Biochemist: How does a minibinder cover an oily patch ringed with charged side chains? That is the problem at this site on the small subunit of bacterial 3-isopropylmalate dehydratase.

The target is: MSAPKLNAAQAQRPNTNNEVPQQAAARVPQFTNLTARCVVLPNQDVDTDQIIPARFLKVTDKLGLGEKLFCDWRYLDDGSPNPDFILNQPEAKGVKVLIAGHNFGCGSSREHAPWALVGWGFQAVISTMFADIFRGNSVKNGLLPIVIEPSAHAALVELRAQNSDLQITIDLKSQTVAWPGQTPMMFPIDPFSRTCLLEGVDELGYLQKFQKQAEAYEAAHA

The starting binder is: MTEREKEFEEFMKLFQEAKERLKRKQKGELSEEEEKELDDMFHDFHEMLESFDPEEFFELYRKFR

Computed backbone of the complex, before any changes:
Amino acid sequence: MSAPKLNAAQAQRPNTNNEVPQQAAARVPQFTNLTARCVVLPNQDVDTDQIIPARFLKVTDKLGLGEKLFCDWRYLDDGSPNPDFILNQPEAKGVKVLIAGHNFGCGSSREHAPWALVGWGFQAVISTMFADIFRGNSVKNGLLPIVIEPSAHAALVELRAQNSDLQITIDLKSQTVAWPGQTPMMFPIDPFSRTCLLEGVDELGYLQKFQKQAEAYEAAHA
Amino acid sequence: MTEREKEFEEFMKLFQEAKERLKRKQKGELSEEEEKELDDMFHDFHEMLESFDPEEFFELYRKFR
Repeated sequence: MSAPKLNAAQAQRPNTNNEVPQQAAARVPQFTNLTARCVVLPNQDVDTDQIIPARFLKVTDKLGLGEKLFCDWRYLDDGSPNPDFILNQPEAKGVKVLIAGHNFGCGSSREHAPWALVGWGFQAVISTMFADIFRGNSVKNGLLPIVIEPSAHAALVELRAQNSDLQITIDLKSQTVAWPGQTPMMFPIDPFSRTCLLEGVDELGYLQKFQKQAEAYEAAHA
Repeated sequence: MTEREKEFEEFMKLFQEAKERLKRKQKGELSEEEEKELDDMFHDFHEMLESFDPEEFFELYRKFR
């Protein structure tokens, strides 16, 4: 990874007219396609406090929040790593897809939950249902939430249990997800969210892109 | 005013409203209900923008800017 903070000079030059705000540059991780290993967290109704405990909500460093992902499950009461938790196991190293149980991300609205997942290294979460607020916050932060049918989910979980190196292929342009033994399946995603993920922008970046297109048109026809 | 011209005018109003609400969101001034409304506005904005082909968009933009 190139590790620079974005060049501060780029952030110093706000545009001068009826501009959208330029502070807090509006880029998120881009998603186009992915072939990656996965890990299963079978718990039902995993809520945002379990994903990222409320005591970390004042943290503003999105990538640093990854270290706090599921921390109440990743550690035992004495502070030592919990060897039974899935993310502490060797076969979870480097995975980018989380296969989650039903109703993942329920509870309070928190952008910190997708931030923690992304900061840990996840790019997609597969479930049979997501809480609406979590789904909305995920797409705004570059985490792709994929809903699949319960029978496909069960088959995927079983297949992963038999093969820790199982790879999942996701193509956001075609809106498909696939794995060995399964033909590509369509998954739903709203067109605005899909566009933002494909382009690596949030709401601000989306408006800035439109504004730049309008300004370029005006300059070319002045 | 043609139907397309009315649609473009509504699109430009939606763009301005989205800009203003996003500024308030960045200052922490929106309720959860208002944030959901803003999400819906971006969905509508995107659908409206996608309804214009590029040549049609530039002609209307010239007329209404």

Structural biologist: It uses three helices. Binder F11, F15, F42, F45, L49 and F57 cover the patch formed by target F192, Y206, L207 and F210. At the rim, binder K25 pairs with target E203, and binder D39 with target K140. All the structures and binding outcomes here are computed estimates, not measurements.

Biochemist: What does K19Q/F42N/F57I/F58L do to the binder?

Structural biologist: Predicted affinity falls sharply, so the start remains the running best. Binder F42 lies against target F192, E203, Y206 and L207, whereas the small, polar asparagine keeps only F192. Binder Q19 also loses the lysine's hydrogen bond to the target N18 backbone. Poorer hydrophobic coverage is a likely cause, though no edit is isolated.

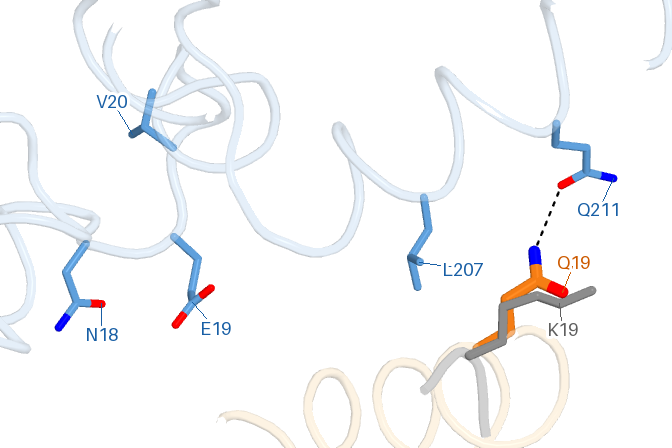
K19Q near target N18, E19, V20, L207 and Q211, with the old side chain gray, the new one orange and target residues blue. These views use one predicted model apiece and draw its polar contacts as dashes; some don't hold up in repeat predictions, and the text doesn't count them.

Biochemist: And R4K/Q16E?

Structural biologist: This mutant outperforms the start in silico and becomes the running best. Neither position holds a steady contact with the target before or after, so the contacts don't explain the gain.

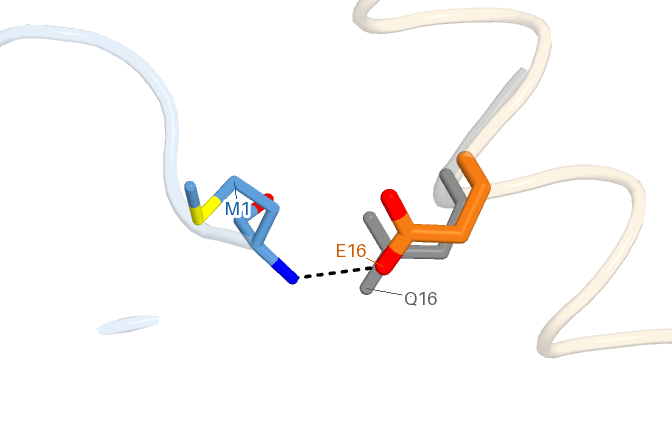
Q16E, shown with target M1.

Biochemist: What about adding K13E/H43K/E47D/P54K?

Structural biologist: The modelled interaction gets stronger, and all four edits carry forward. Binder K43 still rests on target D190, but loses the histidine's hydrogen bond and sits near the like charge of target R135. Binder D47 grazes target P191, and the other two make no steady contact. Lysine might suit the acidic D190, but the cause is unclear.

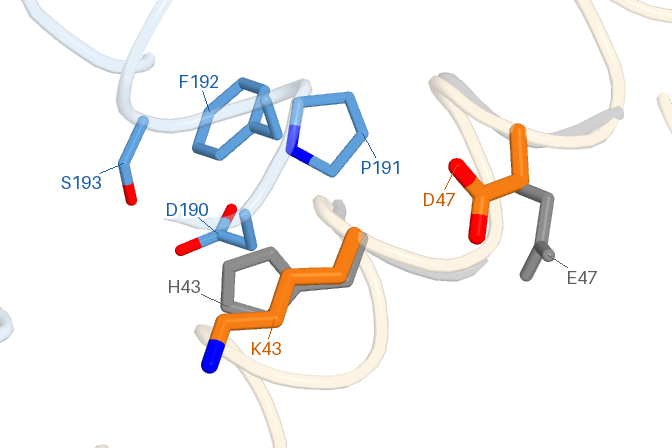
H43K and E47D beside target D190, P191, F192 and S193.

Biochemist: How does L22D/Q26R/F42Y/F58Y fare?

Structural biologist: It is predicted to destabilize the complex and is dropped. Binder L22 sits against target E203 and L204, which aspartate hardly reaches, and binder Y42 loses the phenylalanine's contact with target Y206. Binder R26 gains a salt bridge to target D202, apparently too little to offset the lost packing.

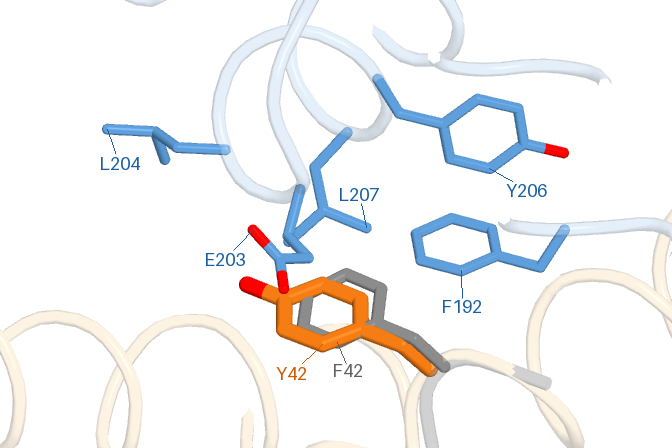
F42Y among target F192, E203, L204, Y206 and L207.

Biochemist: What happens with F58I/E59K, in the third helix?

Structural biologist: Predicted affinity is about the same, so the running best stands. Binder I58 keeps only target Y217 from the phenylalanine's broader footprint, and binder K59 loses the glutamate's hydrogen bond to that tyrosine. The lost contacts seem dispensable.

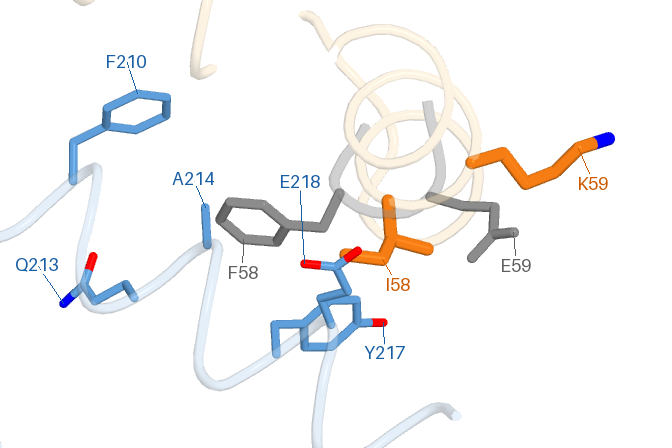
F58I and E59K with target F210, Q213, A214, Y217 and E218.

Biochemist: And E9L/A18L, in the first helix?

Structural biologist: Predicted affinity rises, making this the running best. Binder L9 has no steady target contact, while L18 just reaches target L207, which alanine does not. Elsewhere, binder F15 gains contact with target V20, binder R62 meets target H221, and binder K23 hydrogen-bonds to the target E19 backbone. L18 may extend the hydrophobic face, but neither edit can take sole credit.

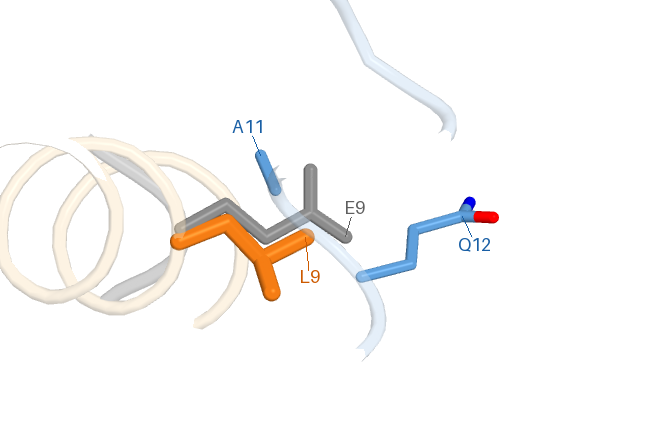
E9L near target A11 and Q12, with the old binder laid onto the new pose.

Biochemist: What does F11L/E32D do?

Structural biologist: It performs comparably in silico and isn't kept. Binder L11 loses the ring's contact with target F210, which other binder residues still cover. Binder D32, though shorter than glutamate, preserves both the hydrogen bond to the target S109 backbone and the contact with target I133.

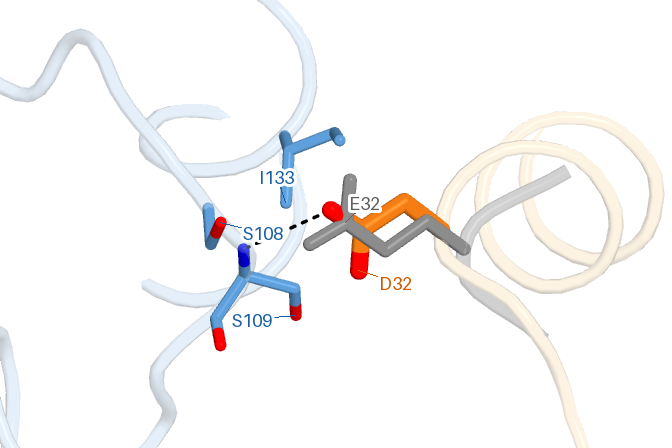
E32D beside target S108, S109 and I133.

Biochemist: How about M12L/K23L?

Structural biologist: The modelled interaction hardly changes, and the running best stays. Binder L12 settles against target P14. Binder L23 still touches target P21, but its side chain cannot donate a hydrogen bond to target E19. These small changes may cancel.

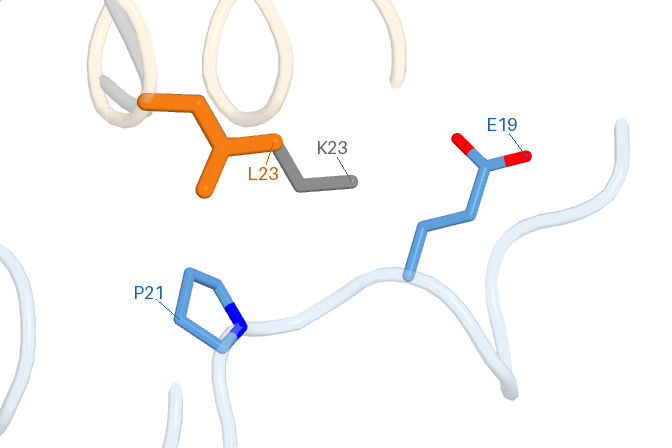
K23L with target E19 and P21.

Biochemist: And L14M/E59R?

Structural biologist: Predicted affinity holds level, so neither edit carries forward. Binder position 14 has no steady target contact either way. Binder R59 only brushes target Y217, again suggesting that the glutamate's hydrogen bond adds little.

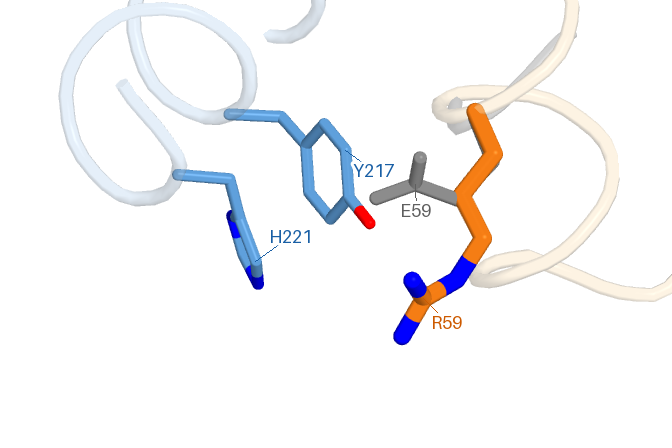
E59R near target Y217 and H221.

Biochemist: What comes of F58W/F64H?

Structural biologist: This mutant roughly ties the running best in silico and is set aside. Binder W58 covers target Q213, A214 and Y217 just as phenylalanine does, so the larger ring finds no new partner. Binder H64 gives up only a glancing contact with target R13 and P14.

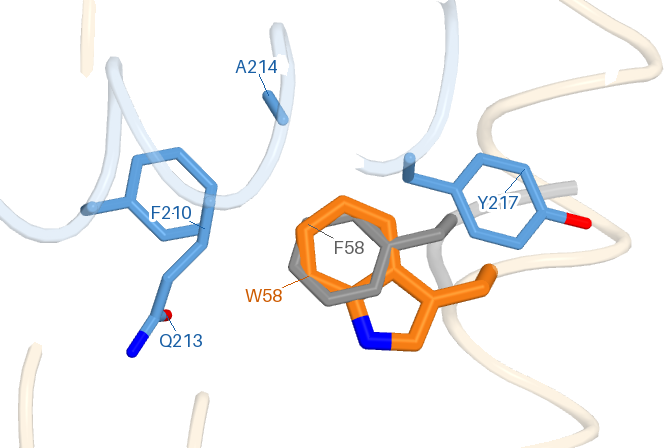
F58W with target F210, Q213, A214 and Y217.

Biochemist: What about D39L/F58L?

Structural biologist: Predicted stability is much the same, and the edits aren't kept. The binder shifts, and its position 39 trades a salt bridge with target K140 for packing against target F192. Removing an acid near target E203 may also compensate. Binder L58 lies against target Y217 and H221.

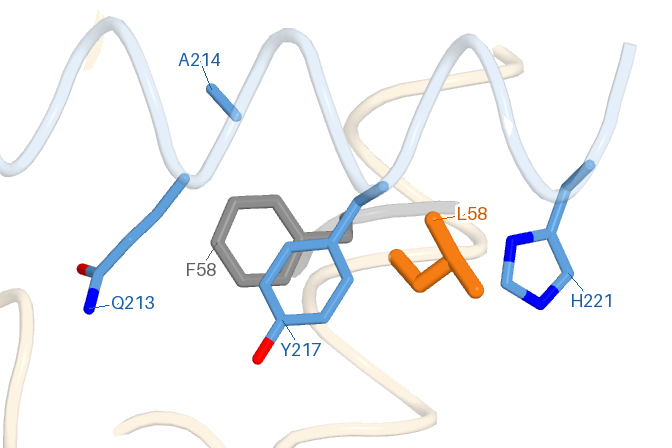
F58L with target Q213, A214, Y217 and H221.

Biochemist: How does F15Y/E16K/D47E/F58K compare?

Structural biologist: Predicted affinity barely moves, leaving the running best in place. In a shifted pose, binder Y15 keeps target L207 and F210 but loses V20, while binder K16 and E47 lose only faint contacts. Even lysine at binder position 58 rests on target Y217, so a ring seems optional there.

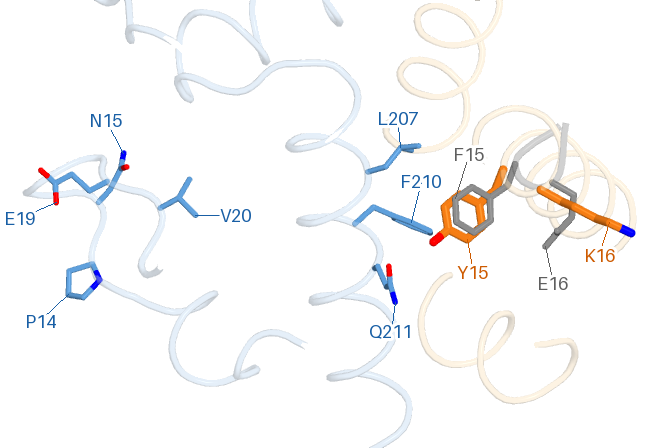
F15Y and E16K with target P14, N15, E19, V20, L207, F210 and Q211.

Biochemist: And E32S/F42I/F57Y/E59R?

Structural biologist: It underperforms by a wide margin in silico and is discarded. The pose moves, binder I42 misses target Y206, and binder Y57 leaves target F210. Binder S32 and R59 lose the hydrogen bonds to target S109 and Y217, respectively. Since E59R is tolerated in another mutant, I suspect the other edits, especially those on the oily patch.

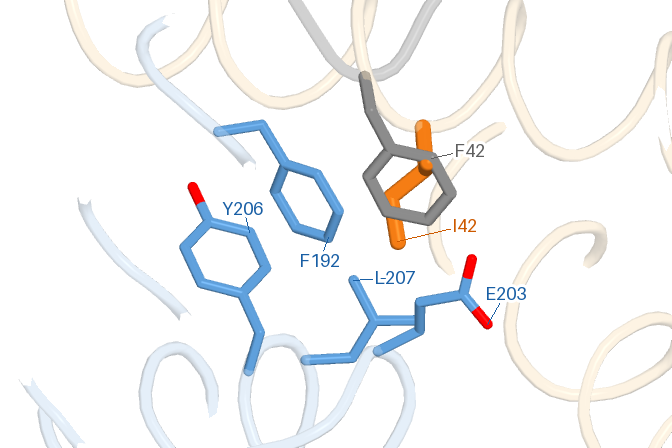
F42I among target F192, E203, Y206 and L207.

Biochemist: What does M1L/E13F/E55R/F64L do?

Structural biologist: The modelled interaction is about as strong as before, so nothing is adopted. Binder L1, F13 and L64 have no steady target contact, and R55 skims target Y217 as glutamate does. The new hydrophobic groups apparently find nothing on the target to cover.

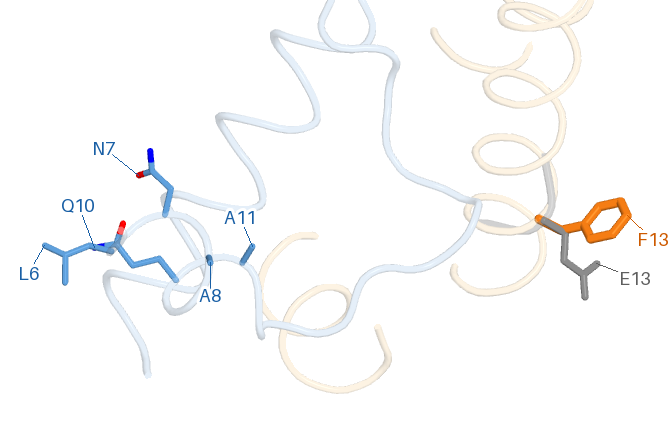
E13F with target L6, N7, A8, Q10 and A11.

Biochemist: What about the charge reversals E13K/E59K?

Structural biologist: They are roughly neutral in silico, and the running best is unchanged. Binder K13 loses a light touch on target Q10. Binder K59 loses the hydrogen bond to target Y217, but binder E55 picks one up, perhaps standing in.

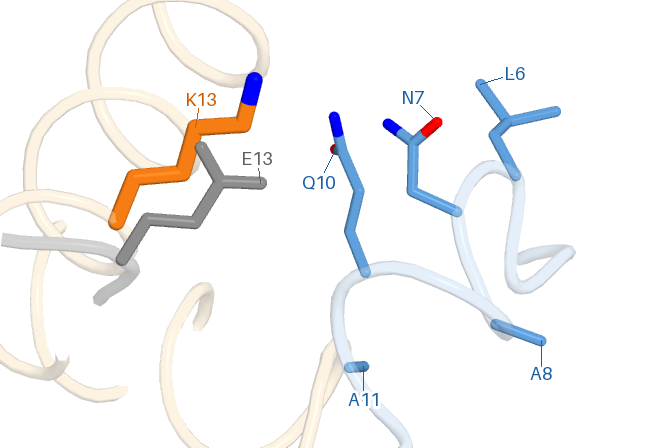
E13K with target L6, N7, A8, Q10 and A11.

Biochemist: And L9E/L22N/F42N/E59Q?

Structural biologist: The modelled interaction gets weaker, so this mutant is rejected. The pose shifts, and binder N42 again keeps only target F192. Binder N22 retains target L204 but loses E203, binder Q59 touches target Y217 without a hydrogen bond, and binder E9 has no steady contact. Putting amides in place of hydrophobic side chains at 22 and 42 is the likeliest cause.

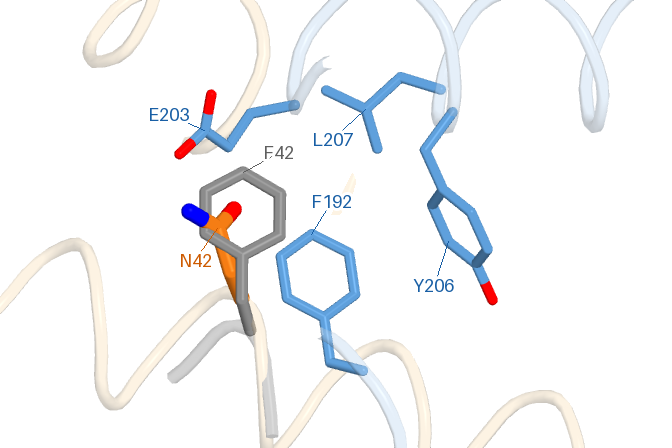
F42N among target F192, E203, Y206 and L207.

Biochemist: Which design is best overall?

Structural biologist: The one combining R4K/Q16E, K13E/H43K/E47D/P54K and E9L/A18L. It far outperforms the start in silico, and its interface is predicted with confidence.

Its sequence is: MTEKEKEFLEFMELFEELKERLKRKQKGELSEEEEKELDDMFKDFHDMLESFDKEEFFELYRKFR

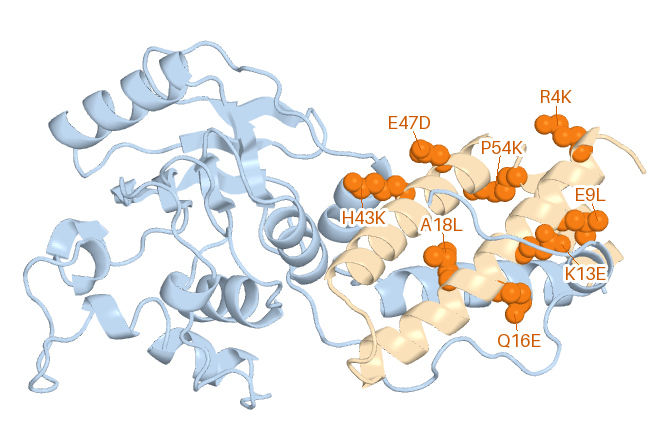
The whole final complex, with the target pale blue, the binder pale orange and side chains that differ from the start as orange spheres.

Biochemist: So what does this target want from a binder?

Structural biologist: The predictions favor an intact hydrophobic face, with binder F42 spanning target F192, E203, Y206 and L207, binder L22 on target L204, and binder F15, F45, L49 and F57 around target F210. They also favor leucines at binder positions 9 and 18, taken together. Polar contacts surround that face: binder H46 hydrogen-bonds to target Y206, an acid at binder position 32 meets the target S109 backbone, and binder K25, K36 and R65 pair with target E203, D132 and E218, respectively. Many of these positions are never edited, so their importance is inferred from the structure alone.

Binder positions 58 and 59 tolerate varied side chains, and the gains come from edits at or beyond the interface's edge, for uncertain reasons. The predictions argue against polar replacements for binder L22, against changing F57 and, above all, against replacing F42. Asparagine, tyrosine and isoleucine there all lose target Y206, and every mutant carrying one underperforms in silico, though always alongside other edits.